The target is adenylate kinase from Acetivibrio thermocellus.

Target sequence: MRLVLLGAPGAGKGTQAVVISQKYNVPHISTGDIFRSNIKNGTELGRKAKEYIDKGLLVPDELTVDIVKDRISQPDCKAGFILDGFPRTIYQAERLDEILKELNVELDCALNIYVPDEEIIKRMSGRRVCSKCGMSYHIVYNQPKVENICDSCNGELIQRDDDKEETVIQRLNTYHKQTEPLIEYYEKKGKLLTVHGQEGVDDTTKEVLNALSGVKL

Starting binder sequence: SEVVRRTMRLLIEADPSENSFLSVRKKIEEESGGDSEKFREGMKALKFFQEVRQMFDTMEDLKELLKEVLK

Folding the sequences together gives this model.
């Protein structure tokens, strides 16, 4: 299974990536992780990327493509992979198709996990985290026994910046601008598969696995 | 660049319960001490990391990348 994963922040991409990775025995490849790994390990591509970041410059698309190409060419990707956060542009999507053609394989699908924006905002803005021990709660879905107090250590519950409504809305707006062209790209190629993220993680997993069972490998 | 690397350190050290970019902006302003060029350079670096932030799901993921870059 060779999969591109699309979904807004808070849509449940990370959780579903773990499930898909385990079911199909393929690695989950996130763009942030491969940049960090190449920089940590001091690879030639990592050193180049580090130079751009150290100067406050965006990493060129071609360098990003090279880092992804190097990663998916490794032996553990021979049976497939899940790409998360790449492609992010039409150029990158076209380069991915070229790389896969060079490897004599094809993308099996682009999986879009759709959740309405208002539900994303609700899921993320309601999260609370203990300031002392880091235990996670939700003001609707996973309430503490006593309001704003951690069940485990009695620490104060806080809302992280990432979960604040203003931050979530800003990230959603950026996501929609990036994703709409990619959805059209993969739809025109007959590769797009959309599932609706459900309130329950298990229900979303059932929808994802059911949809993927229809994909011819 | 020293300004870019200082901005990275400020972002890594930011309190996760606060708006990290706003708190770092305030520190850049304080550290500039009224020097408009120094402030402008710091803000340019901060705006760059706002764009890099969009590549990651969480602020903590961004902080992990910045830690590796600073090594």
């Amino acid at each position: 299974m060779r999969l591109v994963l699309l979904g807004a922040p808070g849509a449940g991409k990370g959780t579903q990536a773990v499930v898909i990775s385990q079911k199909y025995n393929v690695p989950h490849i996130s763009t942030g992780d491969i940049f960090r790994s190449n920089i940590k390990n001091g690879t030639e591509l990592g050193r180049k990327a580090k130079e751009y970041i150290d100067k406050g410059l965006l990493v060129p698309d071609e360098l990003t493509v090279d880092i992804v190409k190097d990663r998916i060419s490794q032996p553990d990707c021979k049976a497939g992979f899940i790409l998360d956060g790449f492609p992010r542009t039409i150029y990158q999507a076209e380069r991915l198709d070229e790389i896969l053609k060079e490897l004599n394989v094809e993308l099996d699908c682009a999986l879009n996990i759709y959740v309405p924006d208002e539900e994303i905002i609700k899921r993320m803005s309601g999260r609370r985290v203990c300031s002392k021990c880091g235990m996670s709660y939700h003001i609707v879905y996973n309430q503490p026994k006593v309001e704003n107090i951690c069940d485990s250590c009695n620490g104060e519950l806080i809302q992280r910046d990432d979960d604040k409504e203003e931050t979530v809305i800003q990230r959603l707006n950026t996501y929609h601008k990036q994703t709409e062209p990619l959805i059209e790209y993969y739809e025109k190629k007959g590769k797009l598969l959309t599932v609706h993220g459900q309130e329950g993680v298990d229900d979303t997993t059932k929808e994802v696995l059911n949809a993927l069972s229809g994909v011819k490998l | 660049s020293e300004v870019v690397r200082r901005t990275m350190r400020l972002l890594i050290e930011a309190d996760p319960s606060e708006n990290s970019f706003l708190s770092v902006r305030k520190k850049i302003e304080e550290e500039s001490g009224g020097d408009s060029e120094k402030f402008r350079e710091g803000m340019k670096a901060l705006k760059f990391f706002q764009e890099v932030r969009q590549m990651f799901d969480t602020m903590e993921d961004l902080k992990e990348l910045l830690k590796e870059v600073l090594k």

All structures and binding effects described here were computed, and however reasonable they look, none was measured.

## Trial 1: R5N and E68Q

The binder mutations R5N and E68Q together ranked lower than the starting sequence and were dropped. In helix 1, R5 had formed a salt bridge with target D54, which the shorter, neutral asparagine hardly reached. In helix 4, E68 had rested against target R36 and K40, whereas glutamine kept only K40. Both mutations removed a charge complementary to the nearby target surface, so either could have been responsible.

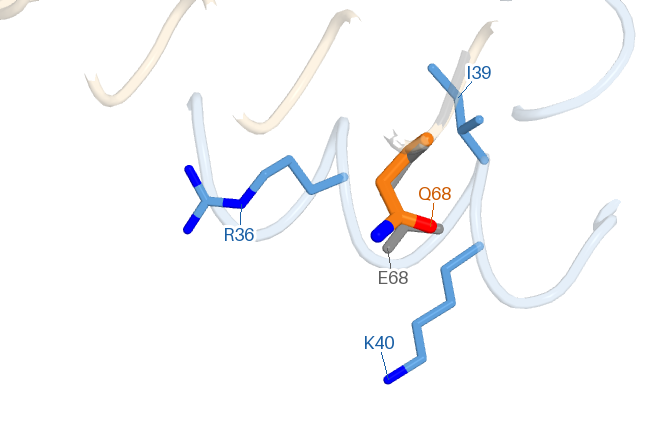
E68Q near target R36, I39 and K40, with the old side chain in gray, the new one in orange and target residues in blue. Here and below, any dashes link polar atoms that lie close in one sampled model; the text counts only contacts that most of the models share.

## Trial 2: M55I

With M55I, predicted binding was unchanged. The methionine in binder helix 3 had leaned on target F35, and the branched isoleucine met target T31 instead. One modest contact apparently substituted for another, and M55 stayed.

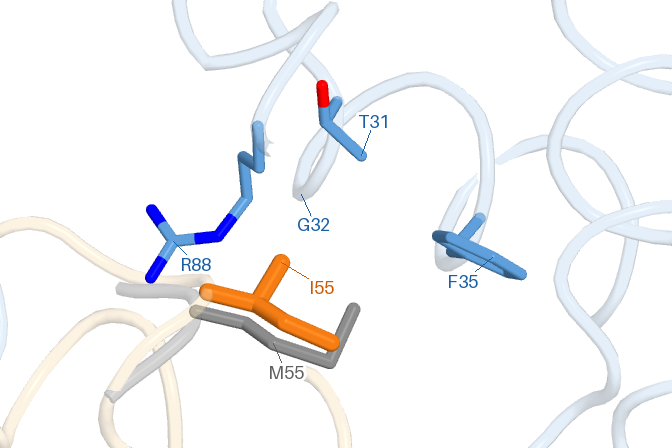
M55I among target T31, G32, F35 and R88.

## Trial 3: K71D

K71D was predicted to be tolerated, but was not adopted. The binder's last residue had made a backbone hydrogen bond to target K50, which aspartate only grazed. Since even a charge reversal made little difference, this terminus probably contributed little.

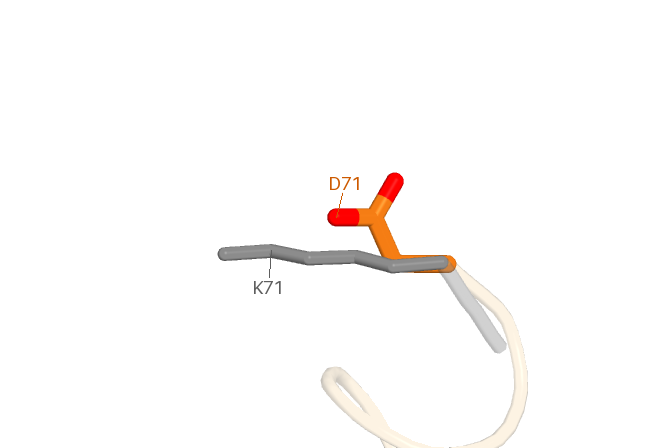
K71D, with no target residue near enough to be drawn.

## Trial 4: F48M and Q54E

Combining F48M and Q54E improved predicted binding, and this variant became the parent sequence. Both sit in binder helix 3. Methionine preserved the phenylalanine's packing against target G56, L57 and L58, though not I53. Glutamate kept the glutamine's contact with target T174, adding a salt bridge to target R171 and a backbone hydrogen bond to target R88. An acid plausibly suited this arginine-rich area, but neither mutation was tested alone.

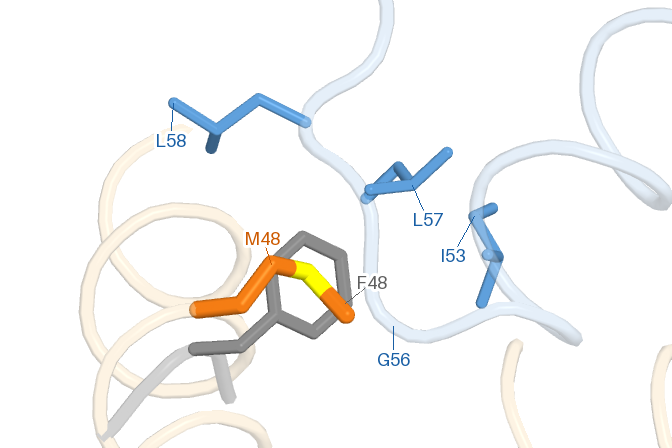
F48M beside target I53, G56, L57 and L58.

## Trial 5: R53K

R53K ranked level with the parent sequence, which was retained. Lysine at this helix 3 position reproduced the salt bridge to target D162 and remained near the like charge of target R171, without arginine's packing against it. Binder E54 also lost its salt bridge to target R171, suggesting that this pairing was not essential.

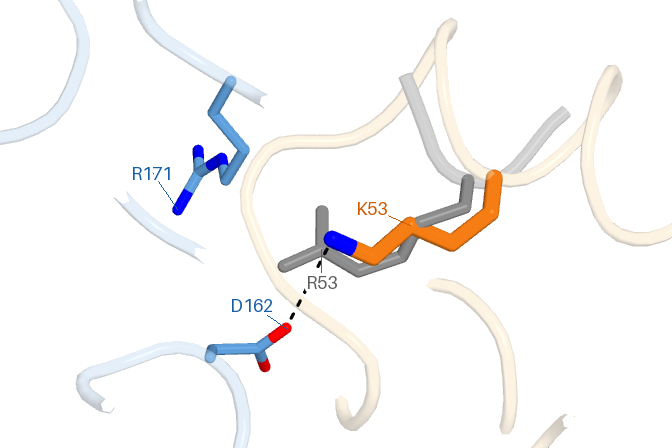
R53K with target D162 and R171.

## Trial 6: M55Q

Predicted binding held steady with M55Q, and the mutation was left out. Glutamine gave up the methionine's packing on target F35 and made a backbone hydrogen bond to target R88. The polar contact may have offset the lost hydrophobic one.

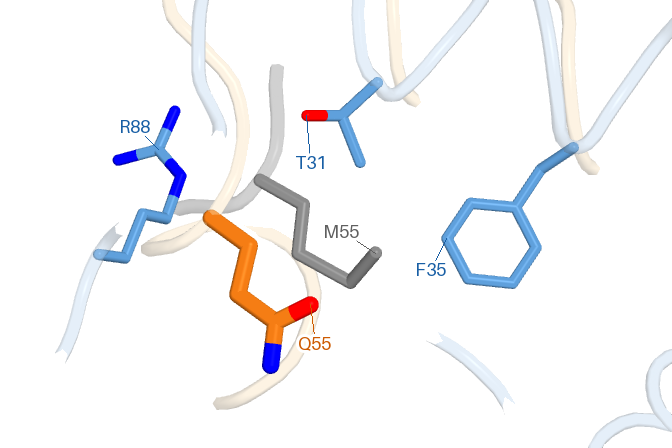
M55Q near target T31, F35 and R88.

## Trial 7: T58S

T58S scored neither above nor below the parent sequence and was not kept. In the loop between binder helices 3 and 4, threonine and serine both merely brushed target D162, so the extra methyl group probably had little to do.

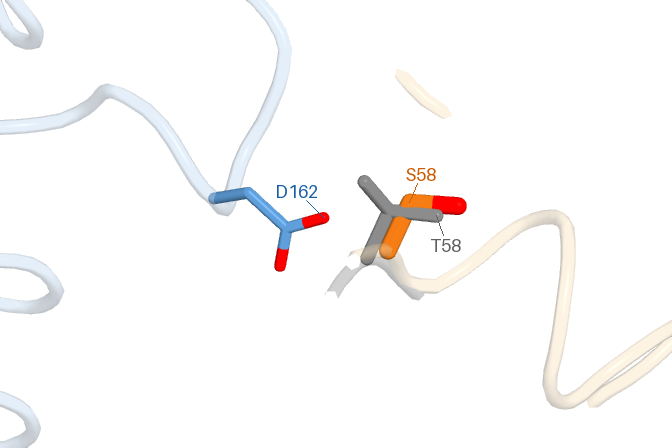
T58S next to target D162.

## Trial 8: M48Y

M48Y was predicted to be damaging, so methionine remained. Tyrosine covered the same target residues, G56, L57 and L58, and even added a hydrogen bond to the L57 backbone. Elsewhere, however, binder E51 lost its contact with target L58, and binder S17 and N19 lost backbone hydrogen bonds to target K164 and D161, respectively. Accommodating the hydroxyl-bearing ring may have shifted the binder, costing more than the new bond returned.

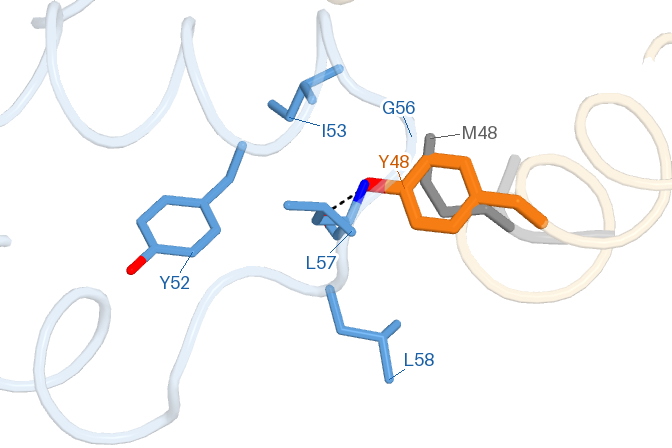
M48Y beside target Y52, I53, G56, L57 and L58.

## Trial 9: S20P

S20P ranked slightly higher and entered the parent sequence. In binder helix 2, serine had made a backbone hydrogen bond to target D161, while proline touched that residue only lightly. The contacts do not explain the gain. Proline restricts the backbone and might have steadied this segment.

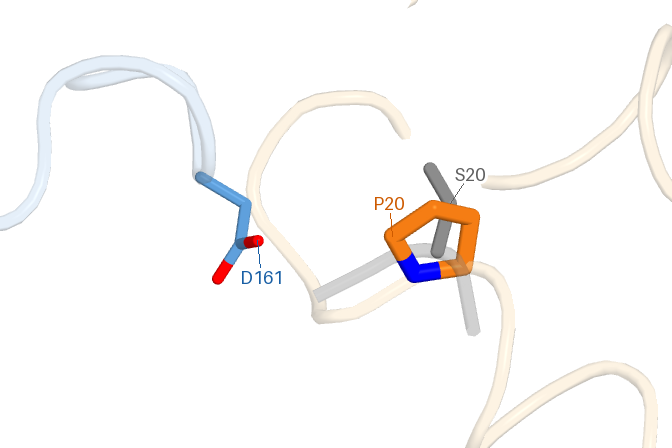
S20P next to target D161.

## Trial 10: M59Y

M59Y left the ranking essentially where it was and was not carried forward. Both residues at this helix 4 position made a backbone hydrogen bond to target D162, an interaction that need not depend on side-chain identity. The salt bridge between binder E54 and target R171 again disappeared without a net penalty, although a new one between binder D57 and target K13 may have compensated.

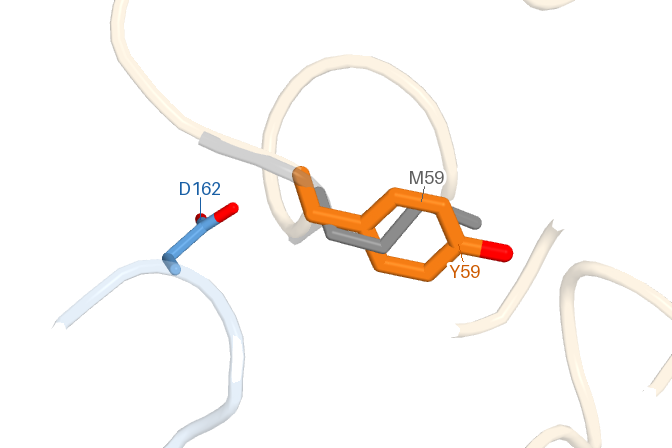
M59Y alongside target D162.

## Trial 11: E51W and E68Y

The pair E51W and E68Y scored far below the parent sequence and was discarded. In helix 3, tryptophan lay against target L58, as E51 had. In helix 4, E68 had contacted target I39 and K40, and tyrosine contacted R36 and K40. Binder F49 also lost its packing on target I53, and binder E54 its backbone hydrogen bond to target R88. Added bulk, the loss of an acid near basic target residues, or both could account for the drop.

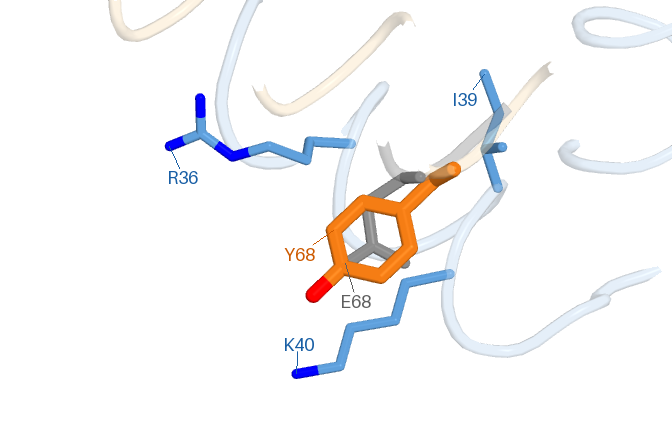
E68Y near target R36, I39 and K40.

## Trial 12: V52F

V52F was predicted to be slightly advantageous and joined the parent sequence. The valine in helix 3 had scarcely reached target L58, whereas phenylalanine packed against target I53 and V59. Binder V69 also gained a contact with target I39. The larger ring probably filled hydrophobic space that valine had left open.

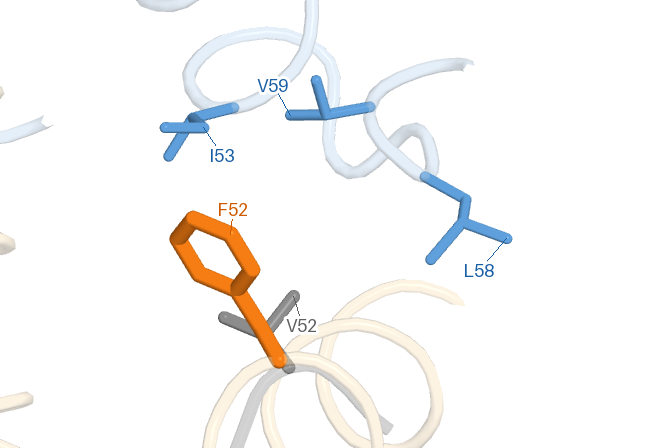
V52F among target I53, L58 and V59.

## Trial 13: D61Y and E68Q

Introducing D61Y and E68Q into helix 4 sharply reduced predicted binding, and neither was kept. D61 had made a backbone hydrogen bond to target R36, but tyrosine found no stable partner. Q68 retained the glutamate's contact with target K40 and added R36. Removing two acids beside these basic residues is a likely explanation. Trials 1 and 11 had also replaced E68 and ranked worse, but a second mutation obscured its contribution each time.

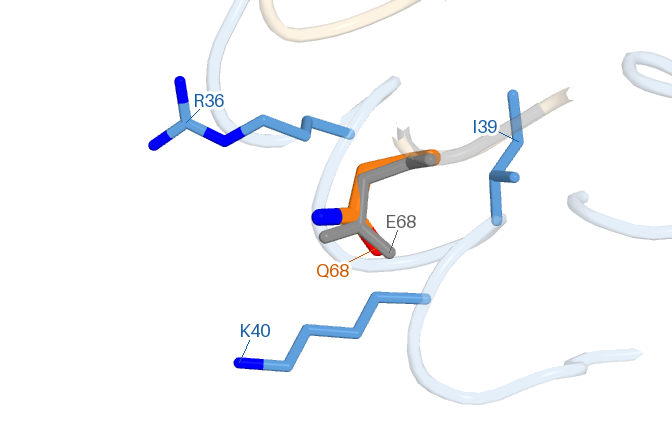
E68Q beside target R36, I39 and K40.

## Trial 14: M48F and E51I

Together, M48F and E51I ranked about the same as the parent sequence, which stayed in place. Phenylalanine matched the methionine's contacts with target G56, L57 and L58, while isoleucine largely lost the glutamate's contact with L58. Unless the two effects cancelled, position 48 accepted either residue, hinting that Q54E mattered more in trial 4.

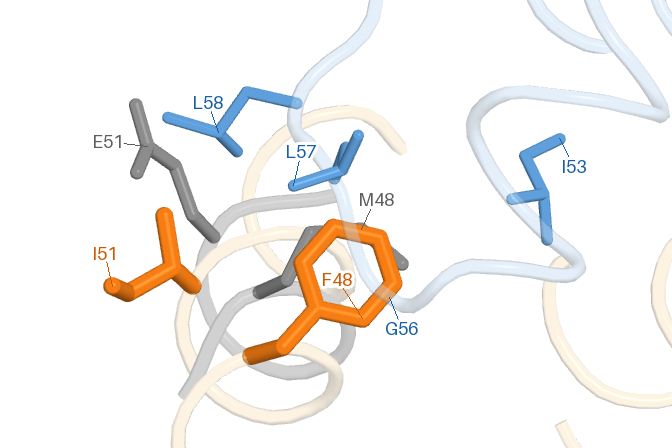
M48F and E51I with target I53, G56, L57 and L58.

## Trial 15: M55Q

M55Q, now on a parent sequence containing P20 and F52, was again predicted to be neutral and was not adopted. As before, packing on target F35 gave way to a backbone hydrogen bond to target R88, supporting the view that this position was permissive.

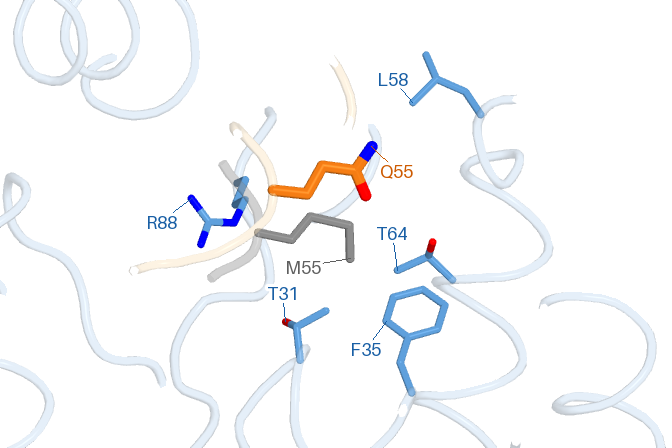
M55Q among target T31, F35, L58, T64 and R88.

## The resulting design

The best design came from trial 12. It carried S20P, F48M, V52F and Q54E, ranked far higher than the starting sequence, and had a confidently predicted interface.

Final binder sequence: SEVVRRTMRLLIEADPSENPFLSVRKKIEEESGGDSEKFREGMKALKMFQEFREMFDTMEDLKELLKEVLK

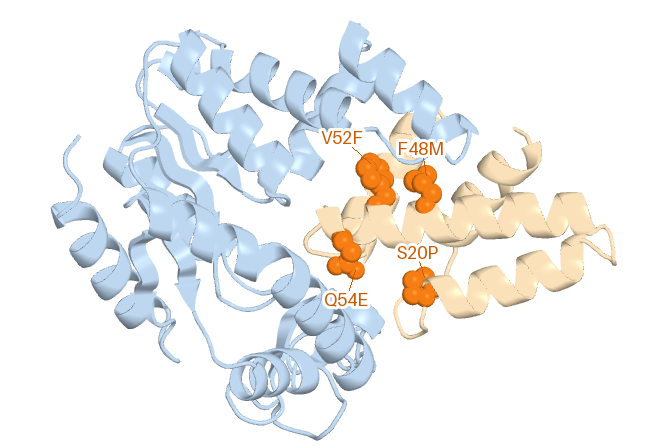
The whole final complex, with the target in pale blue, the binder in pale orange and the side chains that differ from the start as orange spheres.

The predictions favored a binder whose helix 3 served two kinds of surface. Against the target's hydrophobic patch of I53 and G56 to V59, they favored methionine or probably phenylalanine at binder position 48 and, slightly, phenylalanine over valine at 52. On the charged side, arginine or lysine at 53 paired with target D162, and glutamate at 54 appeared to suit the area around target R88 and R171. Outside that helix, proline at 20 gave a small advantage, and the best designs kept acids at 61 and 68, facing target R36 and K40.

Binder positions 55, 58, 59 and 71 tolerated the mutations tried without benefiting. The predictions argued against tyrosine at 48 and against the paired mutations that replaced E68 along with R5, E51 or D61, most strongly when two acids were lost and a bulky aromatic residue was introduced.